# Fitting a nanobody to a helical repressor domain

A helical surface that mixes hydrocarbon, aromatic rings and charged groups poses a chemical problem: a binder must shield the greasy parts from water without stranding polar groups or crowding its own loops. Here that surface belongs to a tetracyclin repressor-like C-terminal domain-containing protein from Pseudomonadota, and the binder is a 118-residue nanobody. All structures and outcomes below are a model's predictions, plausible but unverified by measurement.

Target sequence: MGIDPLRGCPFQNLSQEMSGLDEDFQSYFATLFGRWRGAIAAALAKGQANGTVRKDIDPECVATLVVASHQGVVSMIKATQDKNVGHAAATAFFDYLESLRP

Starting nanobody: QVQLQESGGGLVQAGGSLRLSCAASGYLFFLYSMGWYRQAPGKEREFVAAIDPLDITNYADSVKGRFTISRDNAKNTVYLQMNSLKPEDTAVYYCAASFGFGSEFDYWGQGTQVTVSS

This is the structural model for those sequences.
């Protein structure tokens, strides 16, 4: 006897609950990082067009690096609570941003 | 690294308007969230308004409908248009900045005094 169509499949319902919870976490993080990265990429491309960002970089790749690096710096500062580590990481991050000048 | 300098404060009668400006120095200003905070004598600094890199804005309940935050990325400047001012809006107003979408602001201006007389 197959699954009652009106009740739905027991495994499908369990899968949807687990996928829904997992998808909610994944969707939230993907949405946040995707919008953030997308905004940075668009702004970098605009900077290339108006001469404020060097043209020999890929805006999508650089945007990904910027987001990943910033989150890494924040996470490292919180994990170590060490001012010297935080200063070094932030300095390197902002030095990288300065390197994007034409 | 960003340096911030506020201007536009002053004395205004209740019901009046002021526009605060915050000039930011720093590369890639468009990647920063910007905010305005205020501190009245004897009180803690409180949030007023913020705008993120996607131009999404947020306001304290006490200023909604009266204050408008905006930014001009070409001029590296953030504005706070303050309308229908009340004596309770009297405070030193601080511009603040954080890279990205952070909720904790790392860079602060020196503040500009706003005084609203009745």
């Amino acid at each position: 006897m197959g699954i009652d169509p009106l009740r739905g499949c027991p495994f499908q319902n369990l899968s949807q609950e687990m996928s829904g919870l997992d998808e909610d976490f994944q969707s939230y993080f993907a949405t946040l990082f995707g919008r953030w990265r997308g905004a940075i990429a668009a702004a970098l491309a605009k900077g290339q067009a108006n001469g404020t960002v060097r043209k020999d970089i890929d805006p999508e790749c650089v945007a990904t690096l910027v987001v990943a690096s910033h989150q890494g710096v924040v996470s490292m500062i919180k994990a170590t609570q060490d001012k010297n580590v935080g200063h070094a990481a932030a300095t390197a991050f902002f030095d990288y941003l300065e390197s994007l000048r034409p | 690294q960003v340096q911030l300098q506020e201007s536009g404060g002053g004395l205004v009668q209740a019901g009046g308007s002021l526009r605060l400006s915050c000039a930011a120095s720093g590369y890639l200003f468009f990647l920063y969230s910007m905010g305005w905070y205020r501190q009245a004598p004897g009180k803690e600094r409180e949030f007023v308004a913020a705008i993120d890199p996607l131009d999404i804005t947020n306001y304290a309940d006490s200023v909604k409908g009266r204050f408008t935050i905006s930014r001009d990325n070409a001029k590296n400047t953030v504005y706070l248009q303050m309308n229908s001012l009340k004596p309770e809006d009297t405070a030193v107003y601080y511009c603040a900045a954080s890279f990205g979408f952070g909720s904790e602001f790392d860079y602060w201006g020196q503040g500009t005094q706003v005084t609203v007389s009745s």

Numbering runs sequentially along each chain, without an antibody scheme. Mutated residues always belong to the binder's loops, CDR1, CDR2 and CDR3.

## Y27E + Y32W + I56L

In CDR1, Tyr27 hydrogen-bonds to the backbone of target Thr52, Leu100 and Arg101, while Tyr32 grazes target Phe94. In CDR2, Ile56 grazes target Arg35.

With these mutations, the complex is predicted to be far less stable. No reliable binding arrangement emerges, perhaps because glutamate cannot reproduce tyrosine's reach and packing.

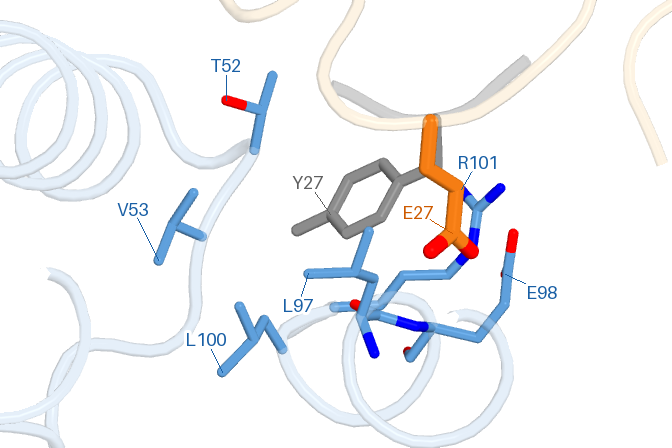
Y27E overlaid on the earlier pose near target Thr52 and Arg101, with the old side chain gray, the new orange and target residues blue. Here and below, any dashes link polar atoms that lie close in one sampled model; the text counts only contacts that most of the models share.

## L54I + G100I + E104D

Binder Leu54, in CDR2, rests against target Arg35 and Ala39. In CDR3, Gly100 brushes target Trp36 and Glu104 has no lasting partner.

Predicted affinity improves over the starting design, and all three mutations are kept. The binder shifts: Ile54 meets target Trp36, while Ile100 touches target Val66 and hydrogen-bonds through its backbone to target His70. Giving position 100 a side chain plausibly buries more nonpolar surface.

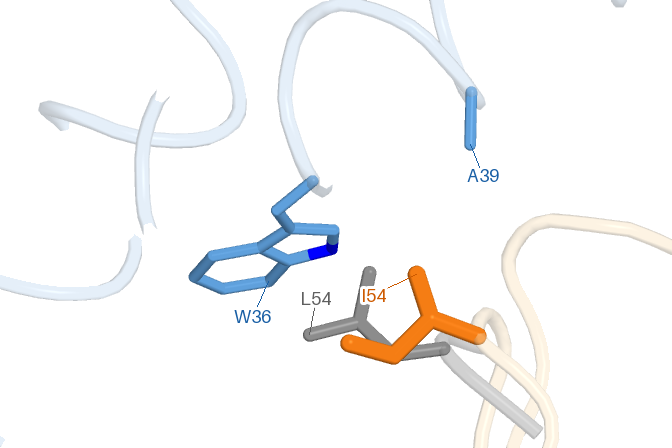
L54I near target Trp36 and Ala39, with the old binder overlaid on the new pose.

## L31F + F99I

Binder Leu31, in CDR1, contacts target Ile40 and Leu97. Phe99, in CDR3, covers target Ala90, Phe93, Phe94 and Leu97.

Against the best design so far, this pair gives much stronger predicted binding and is carried forward. Phe31 adds target Leu44 and Phe93, while Ile99 keeps its predecessor's partners. The ring may be more useful at position 31, though neither mutation is tested alone.

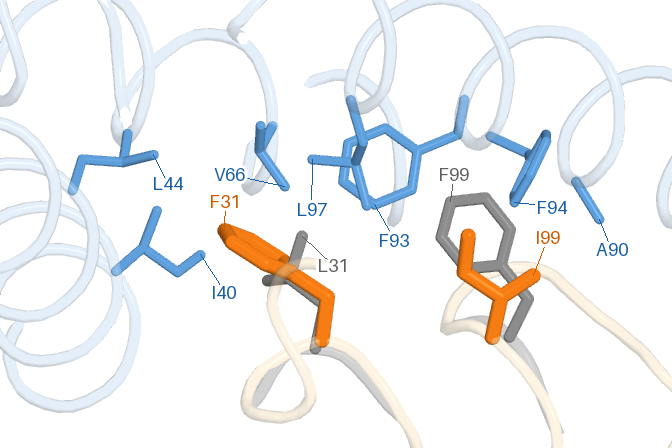
L31F and F99I among target Ile40, Leu44, Phe93 and Leu97.

## I56M + I100W + F101V + D104W

Binder Ile56 now grazes target Leu32, Ile100 touches target Phe93, and Asp104 lacks a steady partner. Binder Phe101 nestles among target Ser69, His70, Val73, Ala89, Ala90 and Phe93.

This combination is computed to be strongly unfavorable for binding. Both tryptophans find contacts, but Val101 retains only target His70, and the shifted binder loses Tyr27's bonds to target Thr52 and Leu100. Added bulk apparently fails to repay those losses.

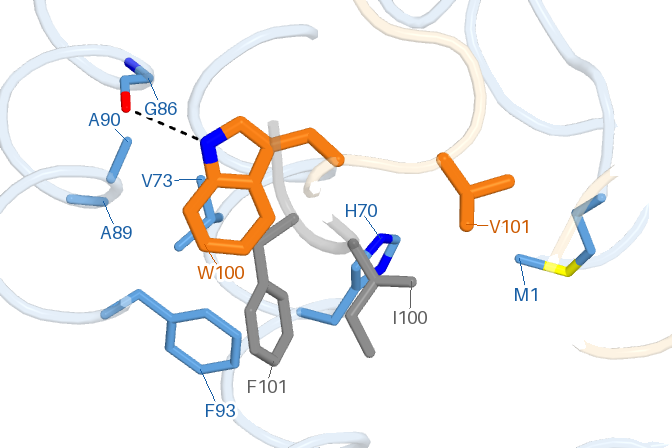
I100W and F101V near target His70 and Phe93, with the old binder overlaid on the new pose.

## F31Y + I100L

Binder Phe31 sits among target Ile40, Leu44, Phe93 and Leu97, and binder Ile100 also touches that Phe93.

If the binder takes both mutations, the modelled complex becomes much less stable. Binder Leu100 broadens its contacts, while Tyr31 trades target Leu44 for Val66. A likely cost is burying a hydroxyl among side chains that cannot hydrogen-bond to it.

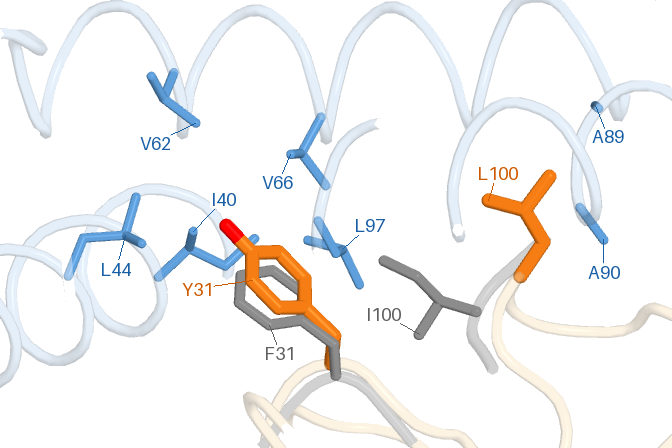
F31Y and I100L near target Ile40, Leu44, Val66 and Ala90.

## S33R + P53I + I100L + G102D

Binder Ser33 has no steady contact, Pro53 leans on target Trp36, Ile100 meets target Phe93, and Gly102 skims target Gly86 and Ala90.

Expected affinity rises, making this the best design so far. Ile53 spans target Trp36 and Ile40, binder Leu100 reaches target Trp36, His70 and Phe93, and Asp102 hydrogen-bonds to target His87. Arg33 stays unengaged. Wider packing and the new bond may both help. Leucine's acceptance here suggests that F31Y was the previous mutant's main liability.

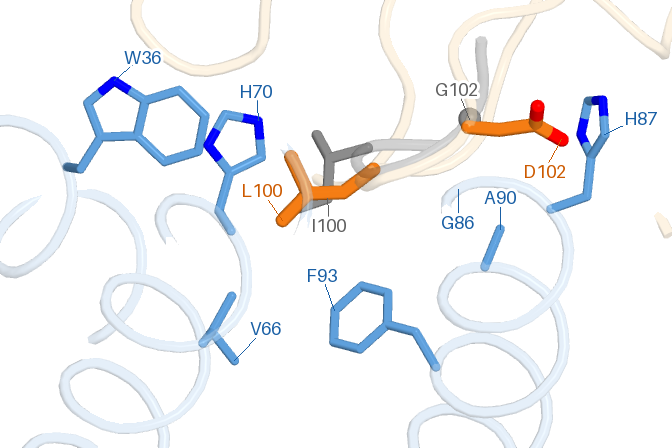
I100L and G102D near target Trp36, His70, His87 and Phe93.

## Y27W + Y32I + L100N

Binder Tyr27 holds the target backbone, Tyr32 brushes target Phe94, and binder Leu100 lies against target Trp36, His70 and Phe93.

Compared with the best design so far, predicted binding falls sharply. The model cannot place the binder reliably. Tryptophan lacks tyrosine's hydroxyl, and asparagine brings a polar amide to an aromatic patch, so either could contribute.

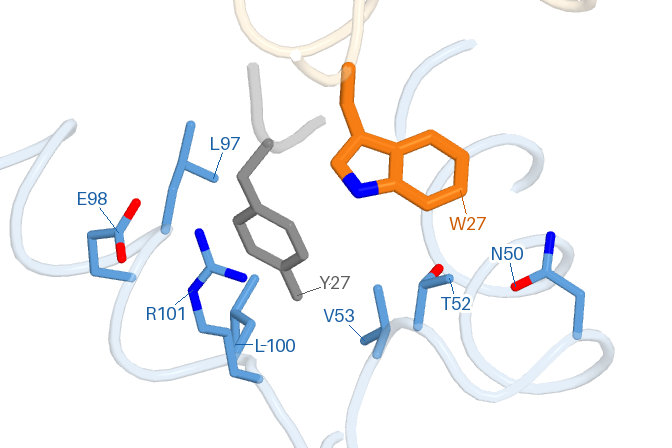
Y27W overlaid on the earlier pose near target Thr52, Leu100 and Arg101.

## L28W + F30L + S103E

Binder Leu28 touches target Val53 and Leu97, Phe30 covers target Ala39, Ile40 and Ala43, and Ser103 meets target Lys83.

These mutations are predicted to be unfavorable for binding. Trp28 gains a hydrogen bond to target Glu98 and Glu103 reaches target Ile77, but Leu30 keeps only target Ala43. Binder Tyr27 loses its bonds to target Leu100 and Arg101, possibly displaced by its larger neighbor.

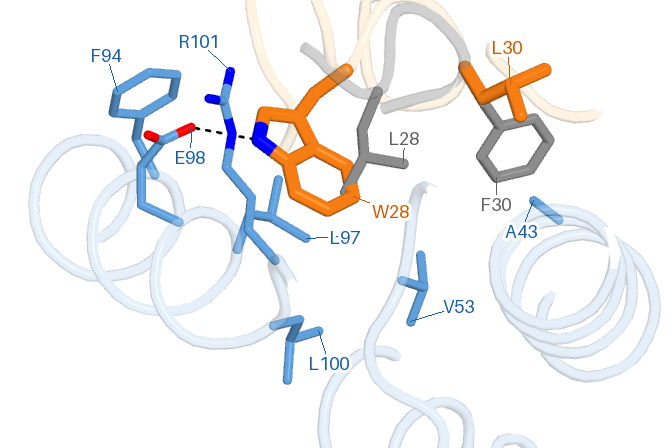
L28W and F30L near target Ala43, Val53 and Glu98.

## I53F + I56S + I99V

Binder Ile53 contacts target Trp36 and Ile40, Ile56 skims target Leu32, and Ile99 rests on target Ala90, Phe93 and Phe94.

With these changes, the complex is expected to be far less stable. No dependable pose is available to explain why, although crowding at position 53 or underfilling at 99 is conceivable.

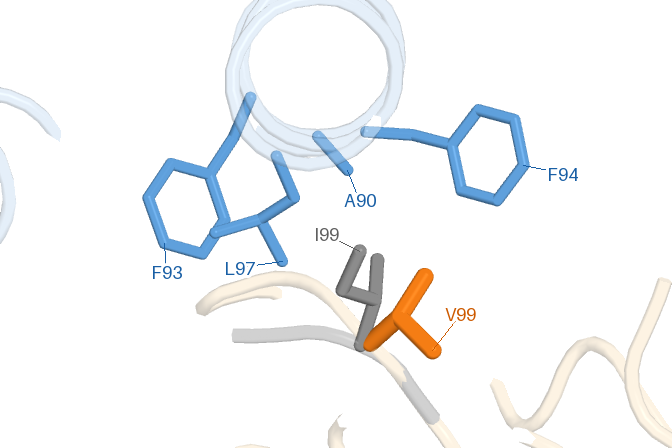
I99V overlaid on the earlier pose near target Ala90, Phe93 and Phe94.

## Y27N + I54V + L100V

Binder Tyr27 grips the target's C-terminal backbone, Ile54 lies against target Arg35 and Trp36, and binder Leu100 bridges target Trp36, His70 and Phe93.

Computed affinity drops far below that of the best design so far, and the binder's placement becomes uncertain. All three side chains shorten, so they may no longer reach their partners.

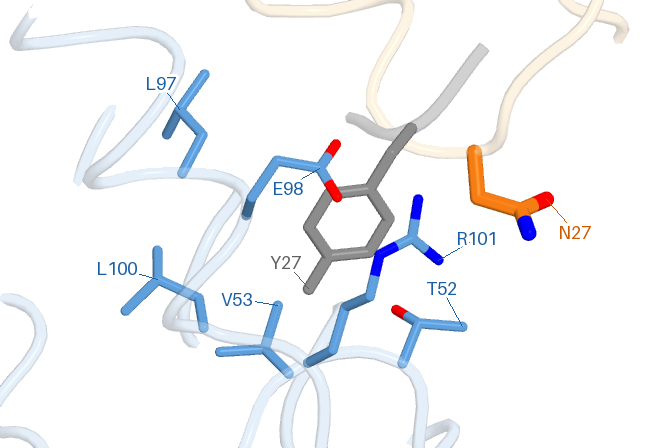
Y27N overlaid on the earlier pose near target Thr52 and Arg101.

## Y27I + L28E + I99V + F101I

Binder Tyr27 and Leu28 share target Leu97, while binder Ile99 and Phe101 share target Ala90 and Phe93.

Judged against the best design so far, this mutant is predicted to bind much more weakly. It has no trustworthy pose. Removing two rings and putting a charge beside hydrocarbon are plausible, inseparable costs.

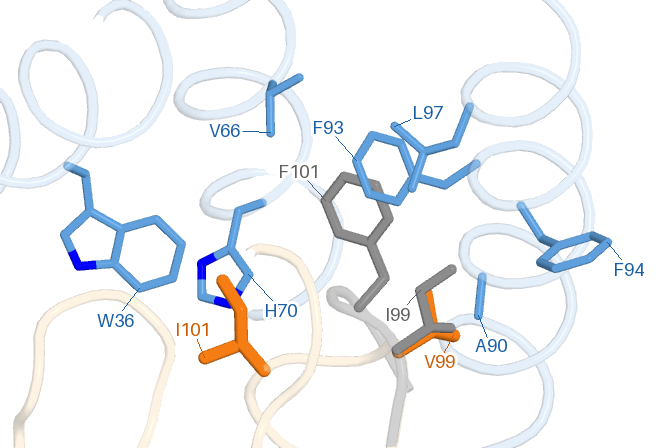
I99V and F101I overlaid on the earlier pose near target His70, Ala90 and Phe93.

## I53L + D102L + S103G

Binder Ile53 touches target Trp36 and Ile40, Asp102 bonds to target His87, and Ser103 contacts target Lys83.

The model rates this set unfavorable for binding. Leu53 keeps the same partners, but the binder shifts, Leu102 moves to target Trp36 and Val74, and Gly103 disengages. The polar residues may have helped position CDR3.

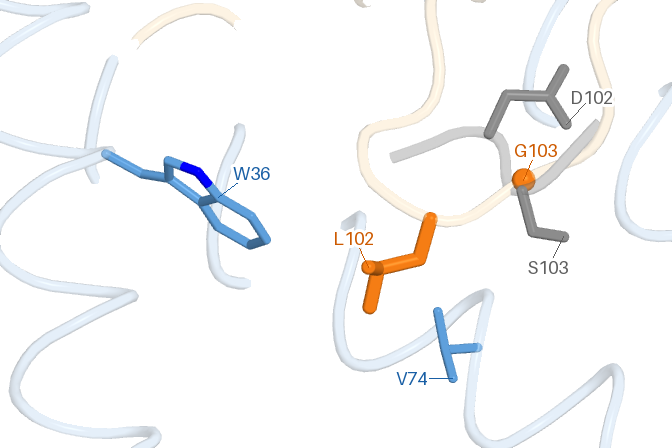
D102L and S103G with target Trp36 and Val74, the old binder overlaid on the new pose.

## F30I + I54V

Binder Phe30 covers target Ala39, Ile40 and Ala43. Ile54 touches target Arg35 and Trp36, with a backbone hydrogen bond to the arginine.

Once both are replaced, the predicted complex is much less stable. Val54 preserves those interactions, but Ile30 loses target Ile40, and binder Phe31 loses target Leu44. Looser CDR1 packing may contribute, though the contacts hardly explain so large a drop.

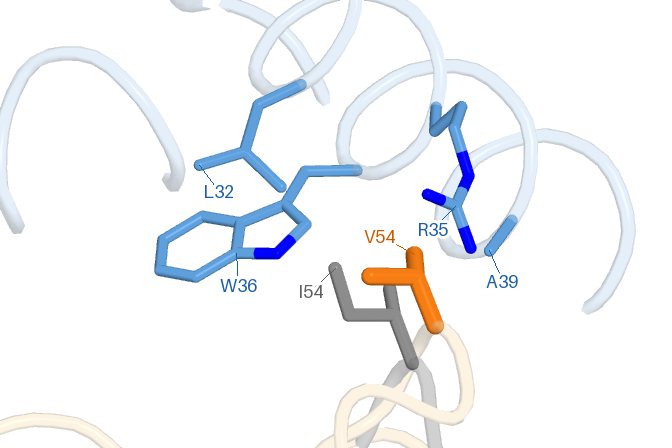
I54V near target Leu32, Arg35, Trp36 and Ala39.

## Y32L + L100F + F101E

Binder Tyr32 grazes target Phe94, while binder Leu100 and Phe101 both press against target His70 and Phe93.

Predicted affinity is greatly diminished. The binder docks differently, with Phe100 making broad contacts, Leu32 unengaged and Glu101 forming a salt bridge to target Lys78. A carboxylate probably suits the ring's largely nonpolar site poorly.

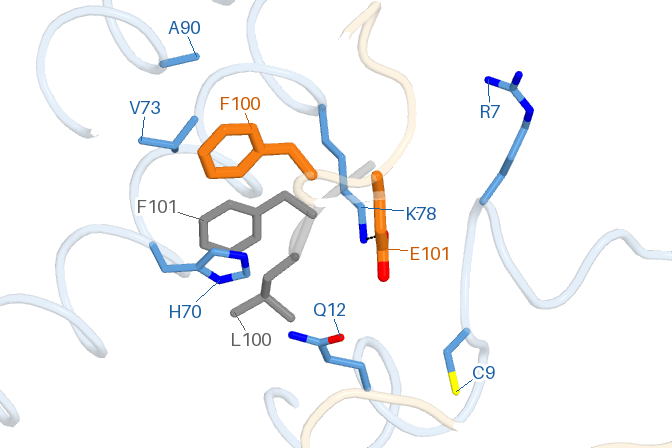
L100F and F101E near target His70 and Lys78, with the old binder overlaid on the new pose.

## F31L + I54R + I99W + D104E

Binder Phe31 and Ile99 both contact target Phe93, and Ile54 meets target Arg35 and Trp36. Binder Asp104 now forms a salt bridge with target Lys83 and a hydrogen bond with target His87.

Relative to the best design so far, modelled binding is far weaker. In a different pose, Arg54 pairs with target Asp95, Trp99 lands on target Ala39 and Ala43, Leu31 retains only target Ile40, and Glu104 disengages. The larger residues may not fit the earlier arrangement.

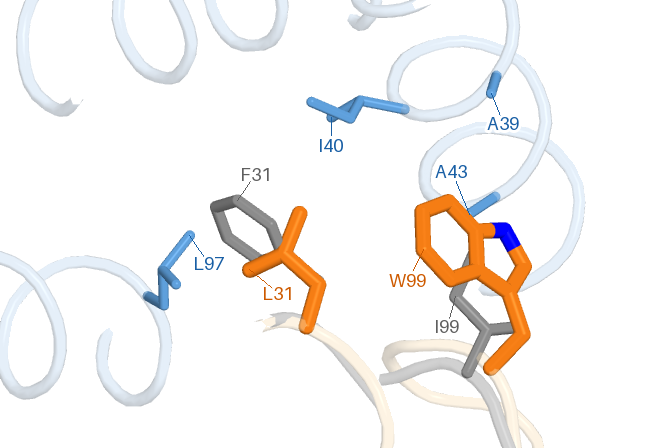
F31L and I99W near target Ala39, Ile40 and Ala43, with the old binder overlaid on the new pose.

## Y27P + I56F + F101P + D104N

Binder Tyr27 bonds to the target backbone, Ile56 brushes target Leu32, Phe101 sits between target Val73 and Phe93, and Asp104 pairs with target Lys83.

This set is expected to be highly unfavorable for binding. No convincing pose results. The prolines remove aromatic surface and may distort both loops, while asparagine gives up the salt bridge's charge.

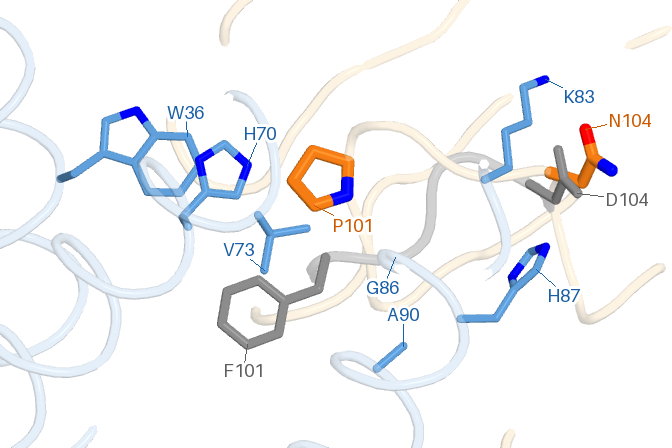
F101P and D104N overlaid on the earlier pose near target Val73, Lys83 and His87.

## F30Y + L100I + D104G

Binder Phe30 covers target Ala39, Ile40 and Ala43, binder Leu100 touches target Trp36, His70 and Phe93, and Asp104 engages target Lys83 and His87.

With these mutations, the computed complex is far less stable. Tyr30 keeps the same partners, but Ile100 retains only target Phe93 and Gly104 makes no steady contact. Reduced packing and lost polar bonds probably share the blame.

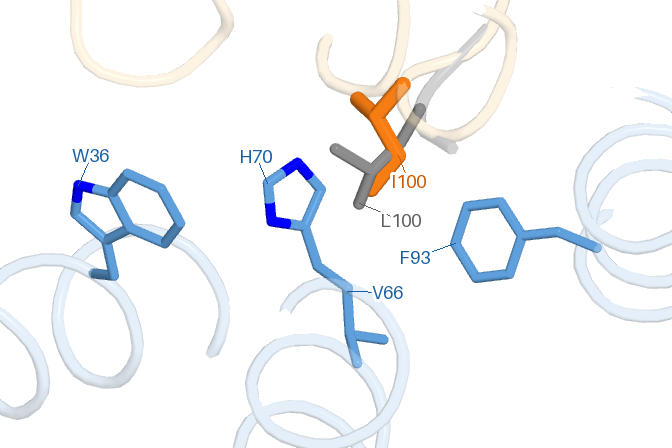
L100I near target Trp36, Val66, His70 and Phe93.

## The resulting design and the target's preferences

The best design overall carries L31F + S33R + P53I + L54I + F99I + G100L + G102D + E104D. It is predicted to bind far better than the starting nanobody, with a confidently modelled interface.

Final sequence: QVQLQESGGGLVQAGGSLRLSCAASGYLFFFYRMGWYRQAPGKEREFVAAIDIIDITNYADSVKGRFTISRDNAKNTVYLQMNSLKPEDTAVYYCAASILFDSDFDYWGQGTQVTVSS

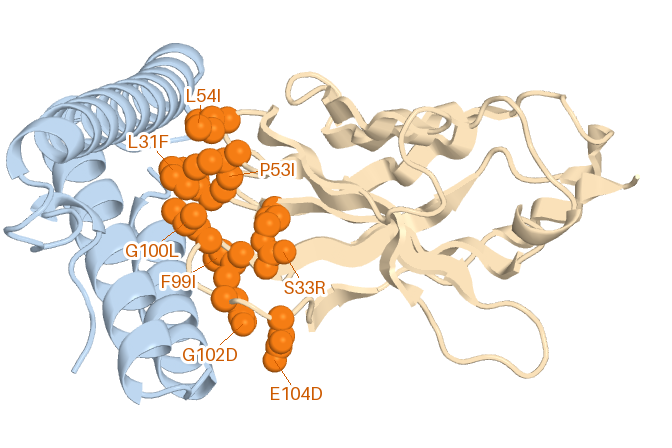
The final complex, with the target pale blue, the binder pale orange and side chains that differ from the start as orange spheres.

The predictions favor a closely fitted hydrophobic center with polar anchors on either side. In CDR1, that means Leu28, Phe30 and Phe31 over the target patch around Ile40, Leu44 and Leu97, with binder Tyr27 bonding to the target backbone. Every mutant replacing that tyrosine loses a reliable pose, although none changes it alone. In CDR2, isoleucines at 53 and 54 suit target Trp36.

In CDR3, the model favors Ile99, Leu100 and the ring of Phe101 around target Phe93, followed by aspartates at 102 and 104 facing target His87 and Lys83. It disfavors combinations that put polar groups in the hydrophobic center, shorten well-fitted side chains, or add bulk at the expense of the anchors. Because mutations always come in groups here, each preference for a single position remains an inference.